How can a binder grip a surface where oily side chains lie among charged groups and exposed backbone? Covering the oily parts is favorable, but a polar group buried without a partner carries a cost. That is the problem posed by this bacterial SUF system Fe-S cluster assembly protein, and the binder here is a nanobody. All structures and outcomes below, however believable, come from computation and not from measurement.

Target: MENKEENSTTYLQLESEILKVIKEVFDPEIPVNVYDLGLIYEIDVDDYNNVDIKMTLTAPNCPVADSMPNEVKEKVKAVEGVNNVNIEMVFDPPWSASMMSEEAKLVLGYL

Starting nanobody: EVQLVESGGGLVQPGGSLRLSCTTSTSLGAIFLMGWYRQAPGKQRELVASIIGNGTTNYADSMKGRFTISRDNARNTVFLEMNNLTTEDTAVYYCNAKLLGEYGGVEDYWGQGTQVTVSS

Computed backbone of the complex, before any changes:
Amino acid sequence: MENKEENSTTYLQLESEILKVIKEVFDPEIPVNVYDLGLIYEIDVDDYNNVDIKMTLTAPNCPVADSMPNEVKEKVKAVEGVNNVNIEMVFDPPWSASMMSEEAKLVLGYL
Amino acid sequence: EVQLVESGGGLVQPGGSLRLSCTTSTSLGAIFLMGWYRQAPGKQRELVASIIGNGTTNYADSMKGRFTISRDNARNTVFLEMNNLTTEDTAVYYCNAKLLGEYGGVEDYWGQGTQVTVSS
């Protein structure tokens, strides 16, 4: 039974597909996807393809931000092979602009 | 402290056009995100359009390509060009500026608003 390479490739493919769909979710006000904006603190995929995501908001009291975690959950749940998805909203550490990717910083003019 | 002054609102007939202006007291280059929001009576304030430093724009789906946000860095001014207006566009329109605070969090600044009324 030589499935080690196939399991590694399948895990990498699953993680890659999860990242692709997360990058399709945009902040409702800022035209940058939630991953490049630095809102995703942790993505954990277990041996049963359950996905746990820790994420935050740029502003903890923004009323339009409630739909964004739901969109992340639904997009990740739709990935073939994903079992369960759990979103944990975290606010420690608070989000800051330093958490953005270099591409997002350049696009937003933050540097 | 950033001050925002909106202008260009008024009464217009259905199908008409208006151009709103928002002049800021600070350089647009220092502002993380500029946006236009609107609030009709009895409704929640909603995003209309936003623009970032490199000129990339975002629009609420409901604007259906009728509205255009733009910026003039030399005049510290952001515009909202509104075309093919309907009575459903009647609202107070607010300019918003988002700046990054000392620790990198977002600080919001709002104008006083300008009334747009679409009526025959």

Numbering runs sequentially along each chain, not by an antibody scheme. Substitutions are always in the binder, and each trial is compared with the parent, the best design so far.

Trial 1. The starting design has no reliable placement on the target, so its contacts are unknown. What comes of leucine in place of Phe32, arginine in place of Leu33 and histidine in place of Ile52?

Prediction: The variant comes out behind. It also lacks a reliable placement, so no contacts explain why.

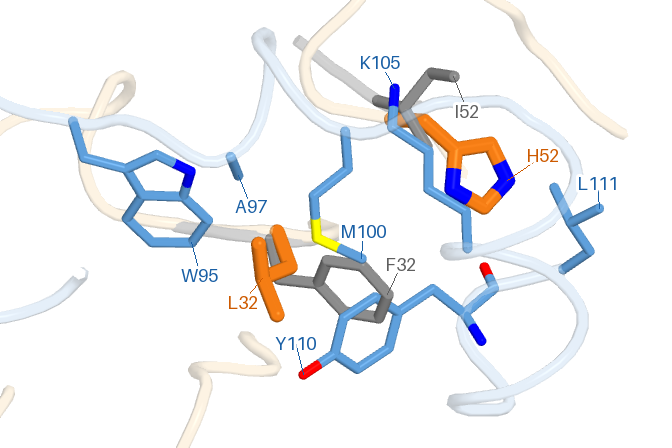
Positions 32 and 52 near target Trp95, Ala97 and Tyr110, with the old binder overlaid on the new pose, old side chains gray, new ones orange and target residues blue. In every panel, a dashed line is a polar contact in that particular model; the text follows the consensus of the predictions, so the two can differ.

Trial 2. What about serine in place of Gly53 and aspartate in place of Asn54, both in CDR2?

Prediction: The two designs are about level, and neither settles on the target.

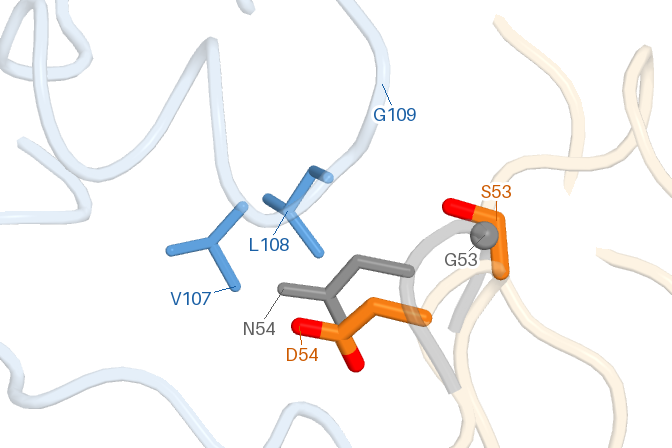
Ser53 and Asp54 with target Val107, Leu108 and Gly109.

Trial 3. How does CDR3 take histidine in place of Lys98, phenylalanine in place of Tyr103 and glutamine in place of Gly104?

Prediction: This is a poorer predicted binder, again without a dependable structure to interpret.

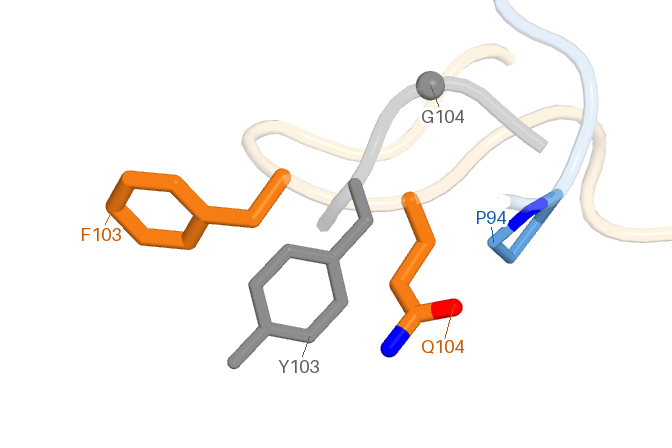
Positions 103 and 104 near target Pro94, with the old binder overlaid on the new pose.

Trial 4. What follows from aspartate in place of Ser50, with phenylalanine in place of both Leu100 and Tyr103?

Prediction: The variant comes out ahead and becomes the parent, now with a defined pose. Phe100 nestles among target Ile30, Trp95, Ala97, Met100, Leu108 and Tyr110, while Asp50 and Phe103 make no consistent contact. A ring filling this hydrophobic patch plausibly anchors the binder, though three substitutions share the result.

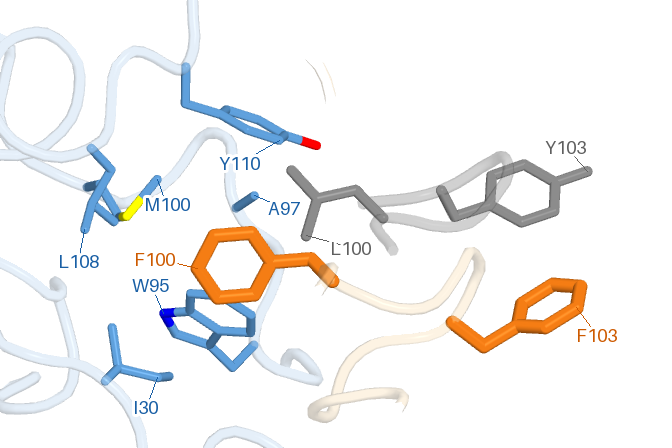
The substitutions to Phe100 and Phe103, with target Ile30, Trp95, Met100 and Tyr110.

Trial 5. Phe32 in CDR1 rests on target Ile30, Pro31 and Leu108, Phe100 fills its patch, and Gly105 forms a backbone hydrogen bond with target Thr58. What about histidine in place of Phe32, tyrosine in place of Phe100 and valine in place of Gly105?

Prediction: The design falls far behind and loses its defined pose. Polar ring atoms may suit these oily surfaces badly, or valine may crowd the backbone.

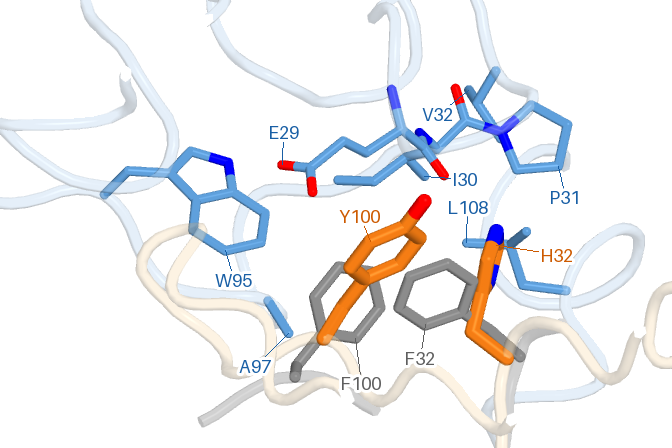
His32 and Tyr100 overlaid on the parent's pose, near target Ile30, Pro31 and Trp95.

Trial 6. Binder Ile31 grazes target Leu108, beside the same two rings. What happens with valine in place of Ile31, tryptophan in place of Phe32 and histidine in place of Phe100?

Prediction: It is a much poorer predicted binder, with no reliable placement. Aromaticity alone seems insufficient, so ring size and polarity probably matter.

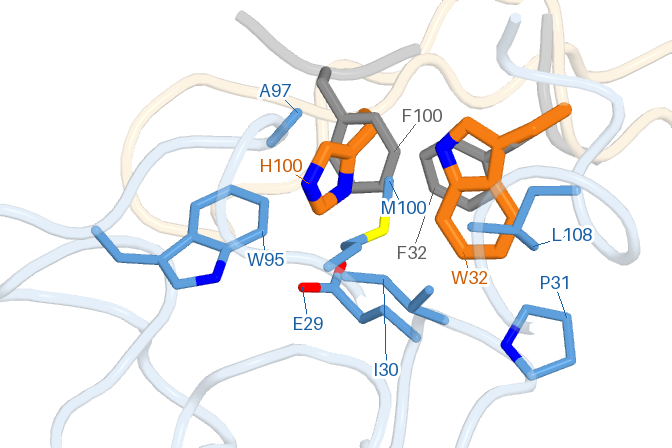
Trp32 and His100 overlaid on the parent's pose, near target Ile30, Met100 and Leu108.

Trial 7. Asp50 has no steady partner, and Ile52 leans on target Pro31. What of serine in place of Asp50 and threonine in place of Ile52?

Prediction: The pair comes out far ahead and is carried forward. The pose shifts, with Ser50 brushing target Glu29 and Thr52 brushing Pro31. Binder Leu33 now meets Ile30 and Pro31, and framework Tyr37 hydrogen-bonds to Glu29. Binder Phe32 leaves Pro31, and Asn54 loses its packing and backbone bond with target Val107. Removing a negative charge near Glu29 may allow the new fit.

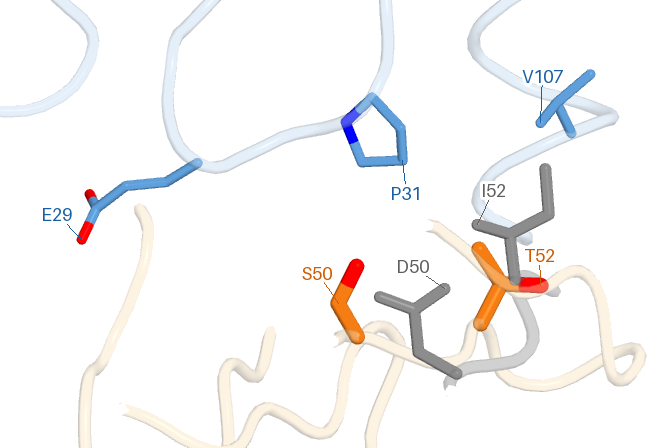
Ser50 and Thr52 with target Glu29, Pro31 and Val107.

Trial 8. Phe32 covers target Ile30 and Leu108, Ser50 skims Glu29, and Gly104 bonds backbone to backbone with Ala97. How do aspartate in place of Phe32, isoleucine in place of Ser50 and aspartate in place of Gly104 fare?

Prediction: They leave the design far behind, its pose uncertain. A charge against hydrophobic side chains is one likely cause.

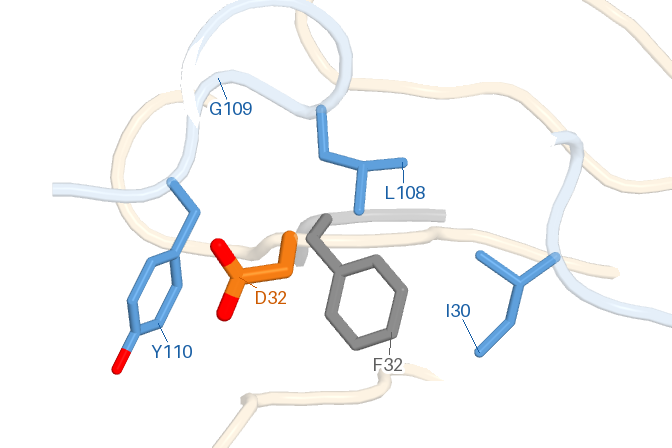
The substitution to Asp32, with target Ile30, Leu108 and Tyr110.

Trial 9. Leu33 lies against target Ile30 and Pro31, Thr52 grazes Pro31, and Gly53 has no lasting contact. What about tyrosine in place of Leu33 and isoleucine in place of both Thr52 and Gly53?

Prediction: This better predicted binder becomes the parent. Tyr33 lies along target Glu29 and Ile30, Ile52 spans Pro31 and Leu108, and Ile53 also reaches Leu108, although binder Asn58 stops packing against Pro31. The larger side chains probably bury more nonpolar surface.

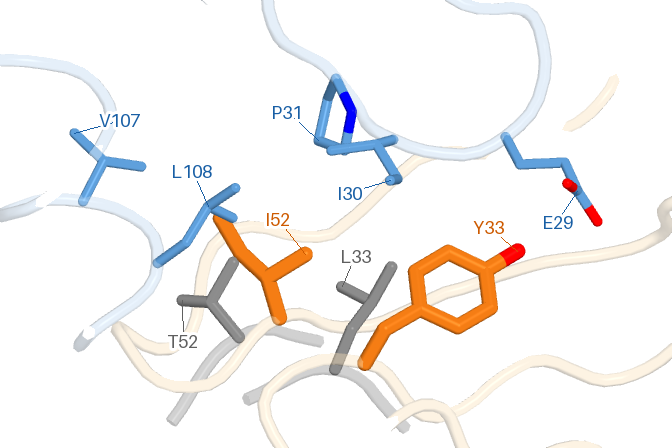
Tyr33 and Ile52 with target Glu29, Ile30, Pro31 and Leu108.

Trial 10. Asn54 skims target Val107, while Phe100 contacts Ala97, Met100, Leu108 and Tyr110. What results from aspartate in place of Asn54 and leucine in place of Phe100?

Prediction: The variant trails by a wide margin. Asp54 sits against Val107. Leu100 touches Trp95, Ala97 and Tyr110 but misses Met100 and Leu108, and binder Phe32 loses Leu108 too. Leucine likely underfills the patch, though the new charge may also cost something.

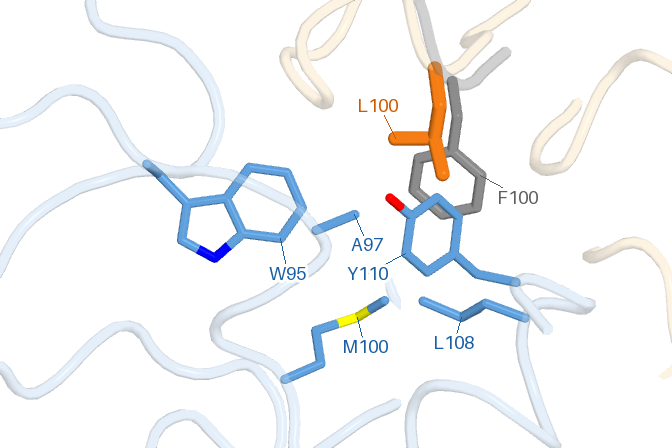
Leu100 with target Trp95, Ala97, Met100, Leu108 and Tyr110.

Trial 11. Beyond Phe100, the backbones of Phe103 and Gly104 bond to target Ser96 and Ala97. What about leucine in place of Phe100, glycine in place of Phe103 and glutamate in place of Gly104?

Prediction: Predicted binding is much poorer. Leu100 reaches only Ala97 and Tyr110, and Gly103 merely brushes Ser96. Glu104 keeps the Ala97 bond and adds one to the backbone of target Ser98, apparently too little to offset the losses.

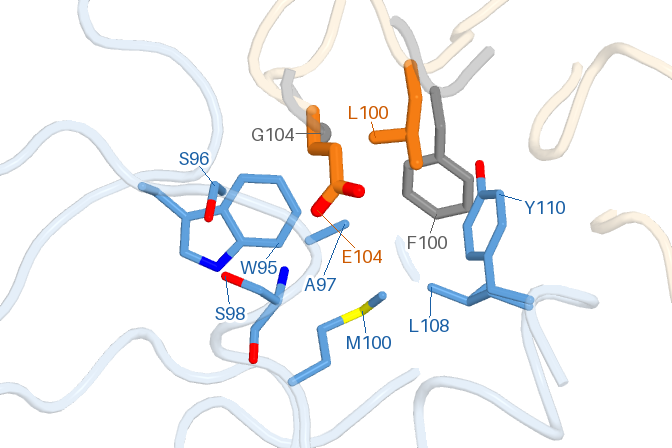
Leu100 and Glu104 with target Ser96, Ala97, Ser98 and Tyr110.

Trial 12. Ser50 grazes target Glu29, and Ile52 spans Pro31 and Leu108. What comes of asparagine in place of Ser50 and leucine in place of Ile52?

Prediction: The design comes out behind. Asn50 gains a hydrogen bond to the Glu29 backbone and Leu52 keeps both partners, so the contacts leave the decline unexplained.

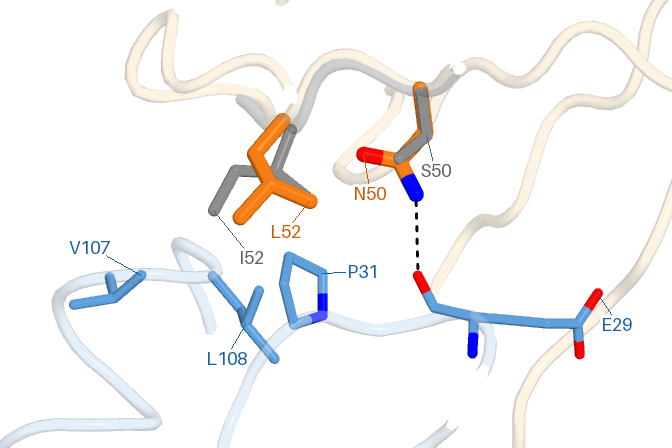
Asn50 and Leu52 with target Glu29, Pro31 and Leu108.

Trial 13. Ile52 and Phe103 sit as before, and Gly105 just reaches target Trp95. What about threonine in place of Ile52, valine in place of Phe103 and glutamate in place of Gly105?

Prediction: The variant roughly ties with the parent, which stays. All three positions keep their contacts, and binder Asn54 settles against target Val107. Threonine is branched like isoleucine, and a backbone bond at 103 presumably needs no ring.

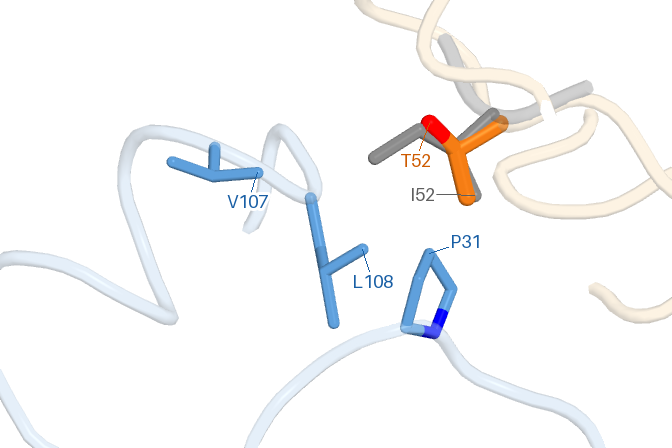
Thr52 with target Pro31, Val107 and Leu108.

Trial 14. With Phe32 on target Ile30 and Leu108 and Ser50 beside Glu29, what follows from valine in place of Phe32 and tyrosine in place of Ser50?

Prediction: The design drops far behind, with no dependable pose. Valine may be too short to bridge its partners, or tyrosine too bulky beside Glu29.

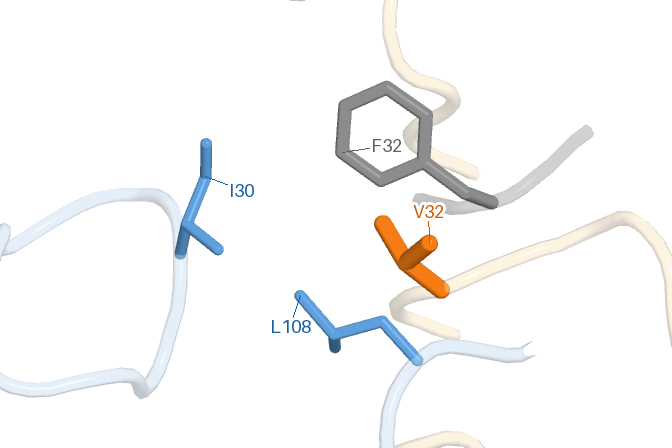
The substitution to Val32, with target Ile30 and Leu108.

Trial 15. Ile53 presses on target Leu108, and binder Asn58 skims Pro28 and Glu29. How about methionine in place of Ile53 and arginine in place of Asn58?

Prediction: The result is a poorer predicted binder. Arg58 bonds to the backbone of target Asp27 and Pro28, but Met53 only grazes Val107, Leu108 and Gly109, and binder Lys98 loses its packing against Glu29. The looser packing may outweigh the new bonds.

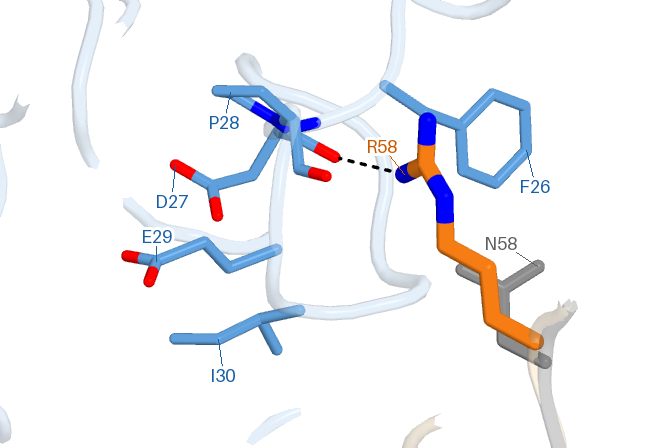
Arg58 with target Asp27, Pro28 and Glu29.

Trial 16. Tyr33 covers target Glu29 and Ile30, Lys98 forms a salt bridge with Glu29, and Gly104 bonds to Ala97. What about valine in place of both Tyr33 and Gly104, and leucine in place of Lys98?

Prediction: This comes out far behind. Val33 hardly reaches the target, Leu98 meets Glu29 and Ile30 without a charge, and Val104 moves to Pro94. Binder Tyr37 and Phe103 also lose their hydrogen bonds. Leaving Glu29 covered but unpaired is probably costly.

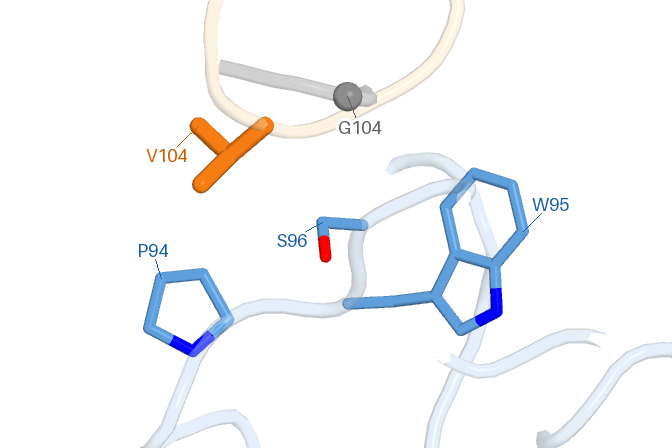
Position 104 near target Pro94, Trp95 and Ser96, with the old binder overlaid on the new pose.

Trial 17. Lys98, Phe103 and Gly104 hold target Glu29, Ser96 and Ala97 respectively. What happens with tyrosine in place of both Lys98 and Gly104, and serine in place of Phe103?

Prediction: The variant is a far poorer predicted binder and cannot be reliably placed. Losing the salt bridge or crowding the backbone could each contribute.

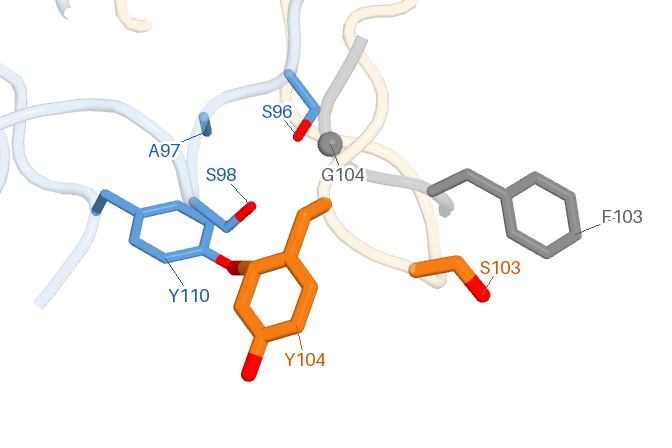
Ser103 and Tyr104 with target Ser96, Ala97 and Ser98.

Trial 18. Tyr33, Ser50 and Lys98 all border target Glu29. What of asparagine in place of Tyr33, histidine in place of Ser50 and arginine in place of Lys98?

Prediction: The design lands far behind, without a settled pose. Arginine preserves the charge, which suggests that shape also matters here.

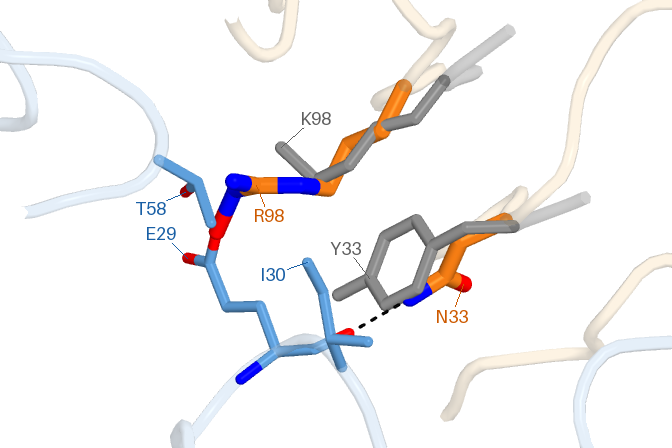
Asn33 and Arg98 with target Glu29, Ile30 and Thr58.

The best design overall comes from trial 9. It is a far better predicted binder than the start, with a confidently modelled interface, and differs by Tyr33, Ile53, Phe100 and Phe103.

Final nanobody: EVQLVESGGGLVQPGGSLRLSCTTSTSLGAIFYMGWYRQAPGKQRELVASIIINGTTNYADSMKGRFTISRDNARNTVFLEMNNLTTEDTAVYYCNAKLFGEFGGVEDYWGQGTQVTVSS

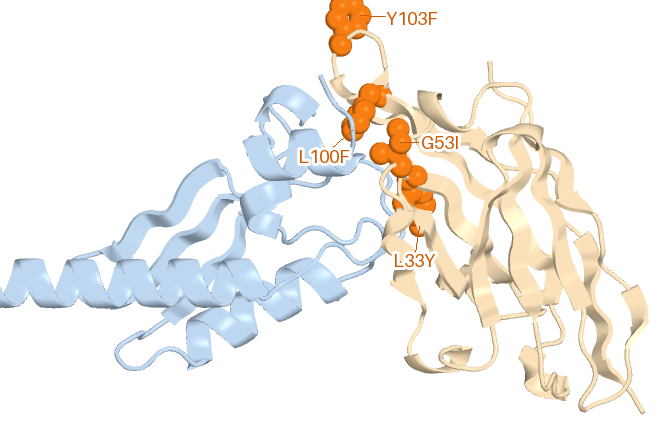
The final complex, with the target pale blue, the binder pale orange and side chains that differ from the start as orange spheres.

What does this target want from a binder? No trial isolates one substitution, but the predictions favor phenylalanine at binder position 100, against target Ala97, Met100, Leu108 and Tyr110, and at 32, across Ile30 and Leu108. Branched side chains at binder positions 52 and 53 cover target Pro31 and Leu108, and binder Val106 rests on Trp95. Target Glu29 is best served by binder Lys98, Tyr33 and Tyr37, with a small, neutral serine at 50. Binder positions 103 and 104 supply backbone bonds to target Ser96 and Ala97, with phenylalanine or valine at 103 and glycine at 104.

The predictions disfavor smaller or more polar replacements for Phe32 and Phe100, bulk at 50, any tested side chain at 104, and new hydrogen bonds gained at the expense of hydrophobic packing.